# Designing a minibinder against a DUF4325 domain-containing protein

The target is a DUF4325 domain-containing protein: MDKIIVKVKDFTEYPDARYIEHDSSSGEEFYYNYVKPNFERAINENKQLVVDLDDTAGYASSFLDEAFGNLVYDFSFDIIKLRLQIISNQEPDWIKLILDDIIYIWKEKKEKGLPRKEI

The starting binder is a 72-residue minibinder: MSEEYRRVEENIEEDLKRRGLGRYVHMVKNDFKMFVRKLEKAGIKLSGEEVKEKFFEYLEKVNPPLYREVMR

Predicted complex (target, then binder):
Amino acid sequence: MDKIIVKVKDFTEYPDARYIEHDSSSGEEFYYNYVKPNFERAINENKQLVVDLDDTAGYASSFLDEAFGNLVYDFSFDIIKLRLQIISNQEPDWIKLILDDIIYIWKEKKEKGLPRKEI
Amino acid sequence: MSEEYRRVEENIEEDLKRRGLGRYVHMVKNDFKMFVRKLEKAGIKLSGEEVKEKFFEYLEKVNPPLYREVMR
Repeated sequence: MDKIIVKVKDFTEYPDARYIEHDSSSGEEFYYNYVKPNFERAINENKQLVVDLDDTAGYASSFLDEAFGNLVYDFSFDIIKLRLQIISNQEPDWIKLILDDIIYIWKEKKEKGLPRKEI
Repeated sequence: MSEEYRRVEENIEEDLKRRGLGRYVHMVKNDFKMFVRKLEKAGIKLSGEEVKEKFFEYLEKVNPPLYREVMR
């Protein structure tokens, strides 16, 4: 299956902020400007989206949470599991954090009928 | 990361599990490691009690939703 590759380092070396109000290099901006549109393209083109986490200063959980958890509100959980891949060779634990924790926490939030974002 | 800081991390994990907050342990441990990394890059050394206190101050700033869940 062909791949669309997005590298976080091309967006920011310092992925620390969750929301756009804090920093333009936030997880929210990365989701809406990179992850979401490329995931839509991957679905439409029958490809996988590969997000490469290597070669940054490291990740706060808030960046990863906002950047990837939002997928659960915009796409079916099964499509996310099928079409999203994470590369993190320098720290494999971030793969598990995203795929084993973050998206399941957001799945439960959505199943409870909670809004994606607190106002 | 020093053995003292590893003990603080373990104590935070134990407390979360004891309080039924095990689902947040992985995120909290990740953010603790990132915080320690920032201290090390800045050349800052704290006692175990200080590092725990400063970590939760850091967490409140960088991840308020997680902070609220774990401080509930």

Every structure and effect on binding described here is a computational prediction, not a measurement.

## The second helix and the binder's tail

Would H26F be a step backward for this binder? Yes, predicted binding worsens sharply. The binder's His26 hydrogen-bonds to target Asp93 and Asp101 while resting against Lys96 and Leu97. Phenylalanine cannot form those bonds, which may be why this variant cannot be placed reliably on the target. The starting design remains the reference, the best so far and the basis for the next variant.

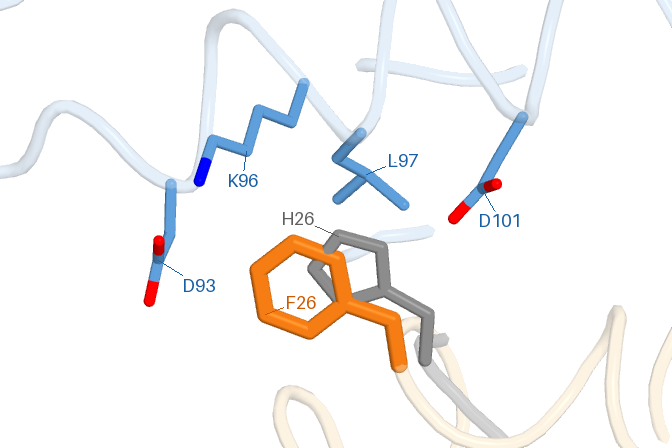
H26F, with the old side chain in gray, the new one in orange, and target Asp93, Lys96, Leu97 and Asp101 in blue. Each close-up shows one of several predicted models, with close polar atoms joined by dashes; the discussion ignores those that don't recur across predictions.

Would the R68K variant be a stronger or a weaker candidate? Neither; its predicted binding seems equivalent. Neither side chain holds a lasting contact with the target here, and both are positively charged, so Arg68 stays.

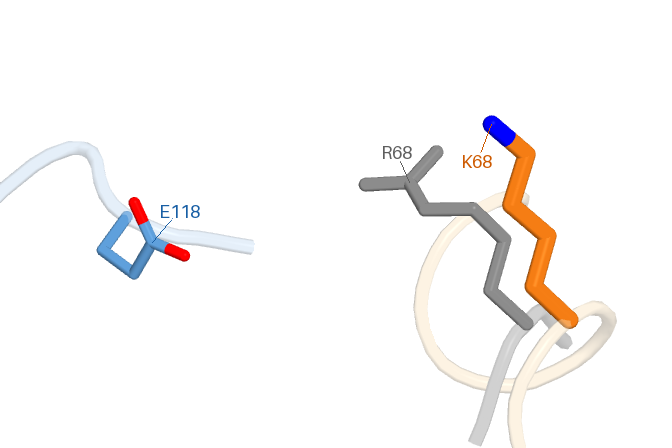
R68K, shown with target Glu118.

How does D31A change binding? It erodes predicted binding severely. The binder's Asp31 hydrogen-bonds to both the backbone and the side chain of target Ser61. Alanine has no carboxylate to do this, and the variant finds no dependable binding position, suggesting that the aspartate is an anchor.

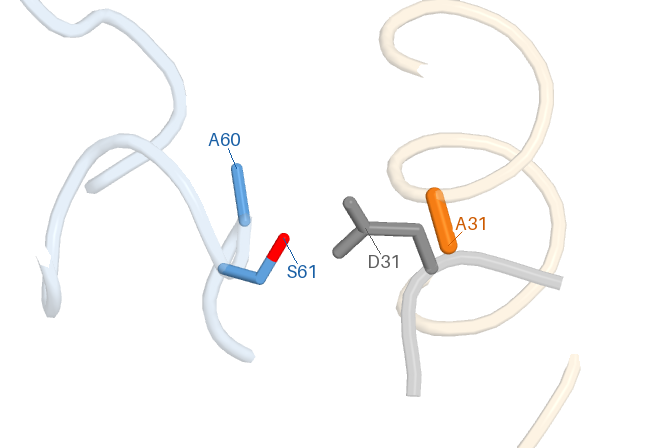
D31A beside target Ala60 and Ser61.

Is binding lower or higher after M27G? It is predicted to be much lower. The binder's Met27 nestles against target Ser61, Leu97 and Ile102, whereas with glycine the binder's placement becomes uncertain. Removing the side chain probably leaves a gap, and glycine may also destabilize the helix.

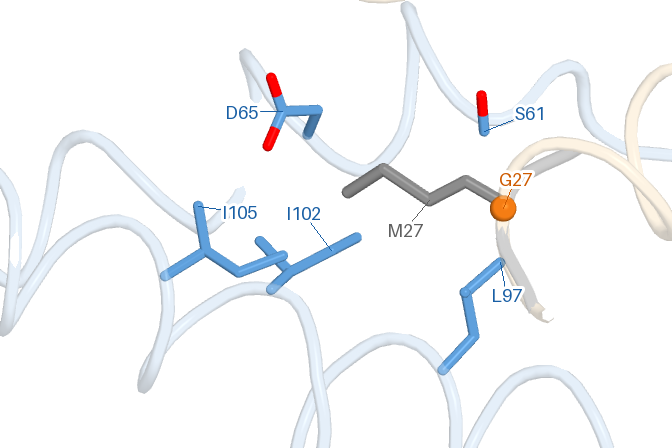
M27G laid onto the reference's pose, with target Ser61, Leu97 and Ile102.

## Around target Asp16 and Tyr59 to Ser62

Would you expect M34R to loosen the binder's hold? No, the predicted hold tightens greatly. Met34 lies against target Gly58 and Tyr59. Arginine keeps the Tyr59 contact, touches Ala60 and forms a salt bridge with target Asp16, so its long stem and charged tip both appear useful.

Nearby, binder Met27 and Asn30 gain hydrogen bonds to target Ser61, and binder Arg23 meets target Ile105. Binder His26 and Asn30 let go of target Asp93 and Leu97, respectively. This variant becomes the reference.

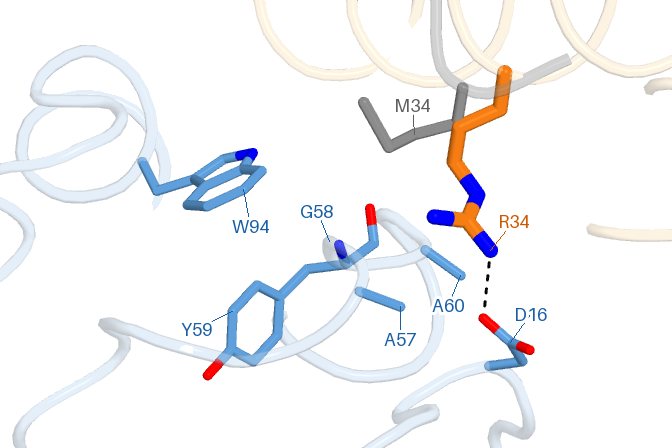
M34R among target Asp16, Gly58, Tyr59 and Ala60.

Would R34N set the binder back? Yes, a long way, according to the prediction. Asparagine hydrogen-bonds to the backbone of target Tyr59, but gives up the Asp16 salt bridge and the packing against Tyr59 and Ala60. A short, neutral side chain seems a poor substitute.

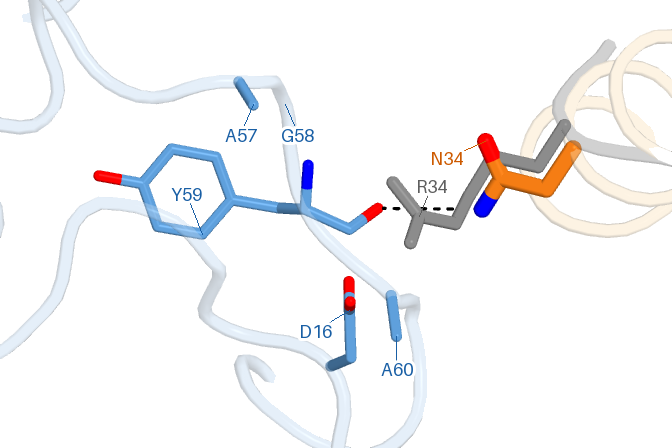
R34N with target Asp16, Tyr59 and Ala60.

Would V62L make a stronger or a weaker candidate? Weaker, the prediction suggests. The binder's Val62 only grazes target Ser62, while leucine reaches Ala60 and makes a backbone hydrogen bond to Ser62. Around target Ser61, binder Met27 and Asn30 lose hydrogen bonds as Asp31 and Asn63 gain contacts. That rearrangement may cost more than the added packing returns.

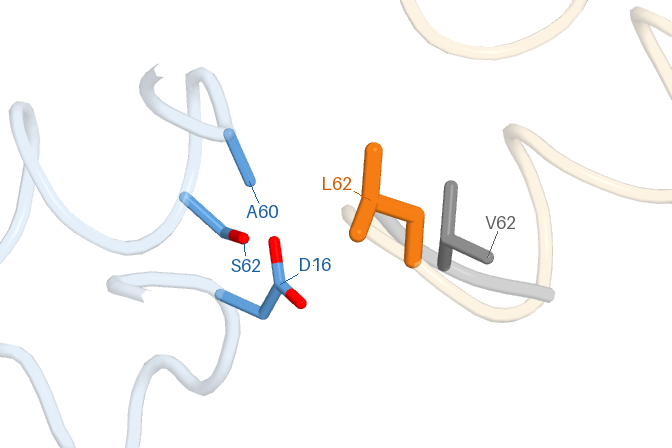
V62L near target Asp16, Ala60 and Ser62.

What does V62H do to binding? It leaves predicted binding about as it is. Like valine, histidine just brushes target Ser62, and the surrounding contacts hold. The reference keeps Val62.

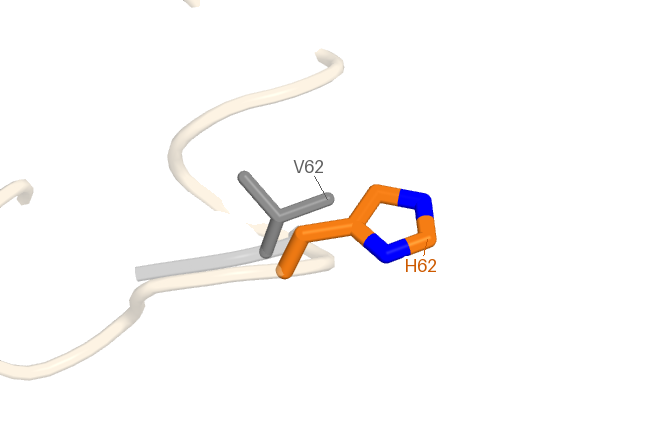
V62H, with no target residue close enough to draw.

## Facing target Leu97 to Ile105

Is binding lower or higher after Y24K? Far lower, as modelled. Both side chains touch target Ile105, though a flexible, charged lysine probably suits that nonpolar surface less well than tyrosine's ring. Binder Arg23 and Asn63 pick up contacts, but Met27 and Asn30 again lose hydrogen bonds to target Ser61, which may contribute.

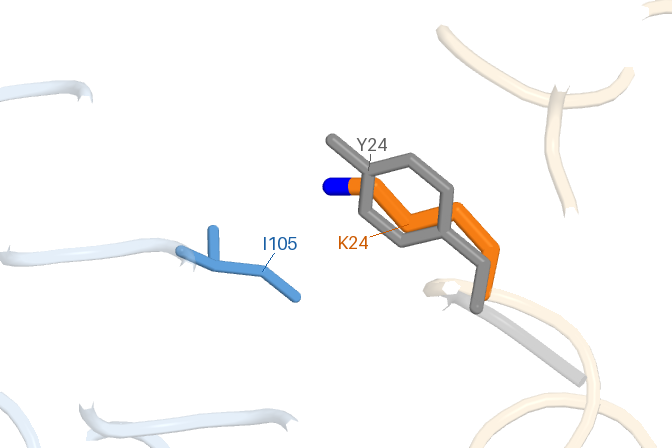
Y24K next to target Ile105.

Would you expect Y24W to loosen the hold? Yes, it is predicted to loosen. Tryptophan still meets target Ile105, but binder Arg23 loses its own contact there, while binder Arg34 gains a hydrogen bond to the backbone of target Gly58. The larger ring may fit less comfortably, although the contacts do not settle the cause. Tyr24 stays.

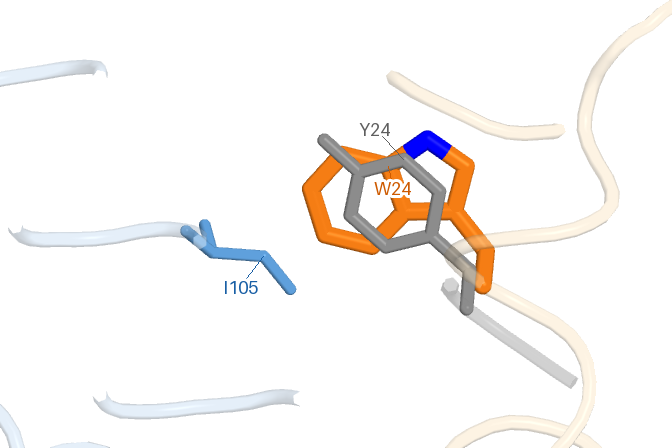
Y24W next to target Ile105.

Would H26R be a step backward? No, it is a large predicted step forward. In the reference, His26 touches target Leu97 and hydrogen-bonds to Asp101. Arginine forms a salt bridge with that aspartate and lies along Lys96, Leu97 and Asp101. A reliable positive charge and a longer reach plausibly explain the gain. The reference now carries H26R/M34R.

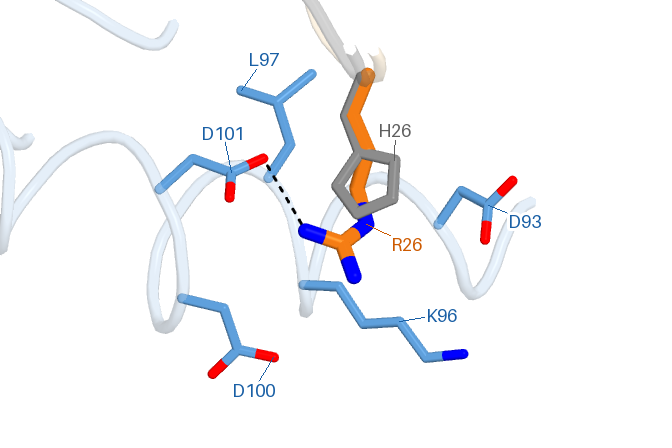
H26R with target Asp93, Lys96, Leu97 and Asp101.

## The edges of the binding helix

Would the R37K variant be stronger or weaker? Neither; the prediction is about the same. Arg37 hydrogen-bonds to the backbone of target Ala57 in the starting design, but has no persistent partner in the reference. Lysine finds none either, and the replacement is not kept.

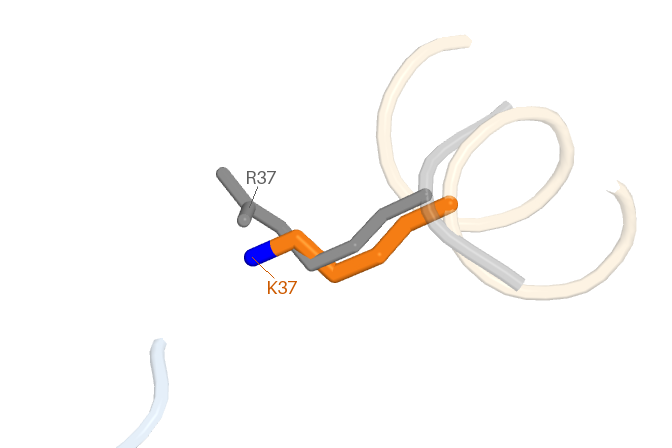
R37K, with no target residue near enough to show.

How does R23Y affect binding? Predicted binding hardly moves. The binder's Arg23 touches target Ile105 and forms a salt bridge with Glu108. Tyrosine loses the bridge and rests against target Tyr104 and Ile105, so either the new packing compensates or the bridge matters little.

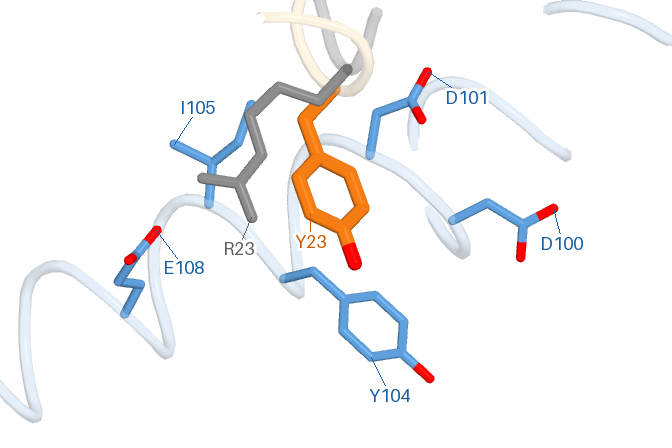
R23Y with target Tyr104, Ile105 and Glu108.

Is binding lower or higher after R23S? Neither; it is computed to be essentially the same. Serine retains only the contact with target Ile105, which suggests that the Glu108 bridge is dispensable even without extra packing. With no gain from either replacement, Arg23 remains.

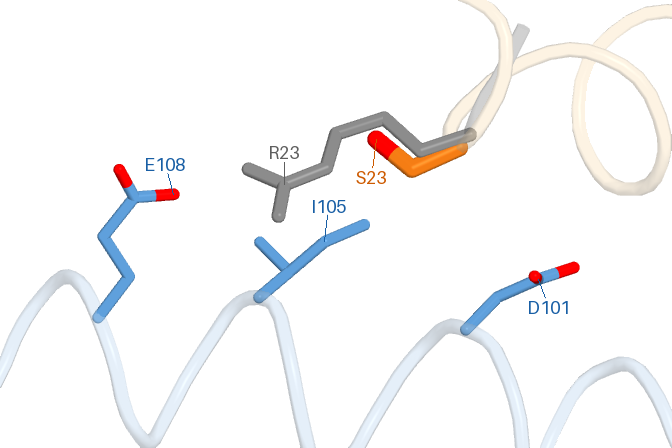
R23S with target Asp101, Ile105 and Glu108.

## Opposite target Asp16 and Asp101

Would you expect R34M to loosen the binder's hold? Yes, the modelled hold loosens. Restoring methionine keeps the contact with target Tyr59 but drops Ala60 and the Asp16 salt bridge, and binder Arg26 slips off target Leu97. Arg34 thus seems to matter even with Arg26 present, and it stays.

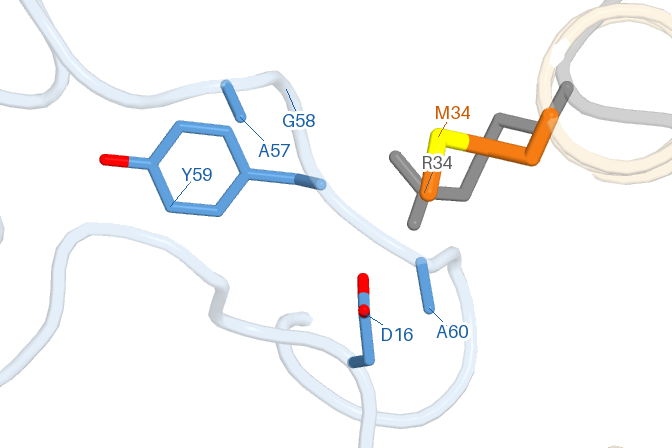
R34M among target Asp16, Tyr59 and Ala60.

Would R26Y be a step backward? Yes, predicted binding falls steeply. Tyrosine leans on target Asp93 and Leu97, but loses arginine's contacts with Lys96 and Asp101, including the salt bridge. As with phenylalanine, an aromatic ring apparently cannot make up for leaving Asp101 without this partner.

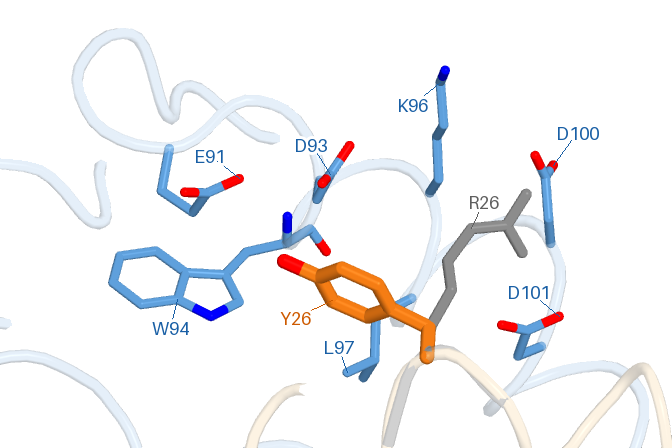
R26Y with target Asp93, Lys96, Leu97 and Asp101.

## The whole interface

The best design is H26R/M34R, with a confidently modelled interface and far better predicted binding than the start: MSEEYRRVEENIEEDLKRRGLGRYVRMVKNDFKRFVRKLEKAGIKLSGEEVKEKFFEYLEKVNPPLYREVMR

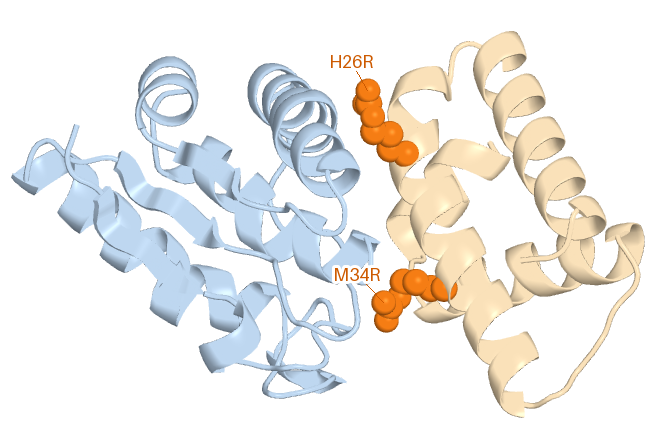
The final complex, with the target in pale blue, the binder in pale orange and the H26R/M34R side chains as orange spheres.

The predictions favor a binder helix with long, positively charged side chains at positions 26 and 34, where arginines pair with target Asp101 and Asp16 and pack against the neighboring surface. Between them, they favor a sizable nonpolar residue, Met27, against target Leu97, and a hydrogen-bond acceptor, Asp31, at target Ser61. Tyr24 is preferred over lysine or tryptophan at target Ile105. Binder Asn30 and Asn63 also supply hydrogen bonds, though no variant tests them.

Binder positions 23, 37 and 68 tolerate the replacements tried, although Arg68 forms a salt bridge with target Glu118 in the final design and is not retested there. The predictions argue against phenylalanine or tyrosine at 26, stripping the side chain from 27 or 31, neutral asparagine or methionine at 34, and leucine at 62. They also suggest caution with any replacement that gains a contact while disturbing the hydrogen bonds around target Ser61.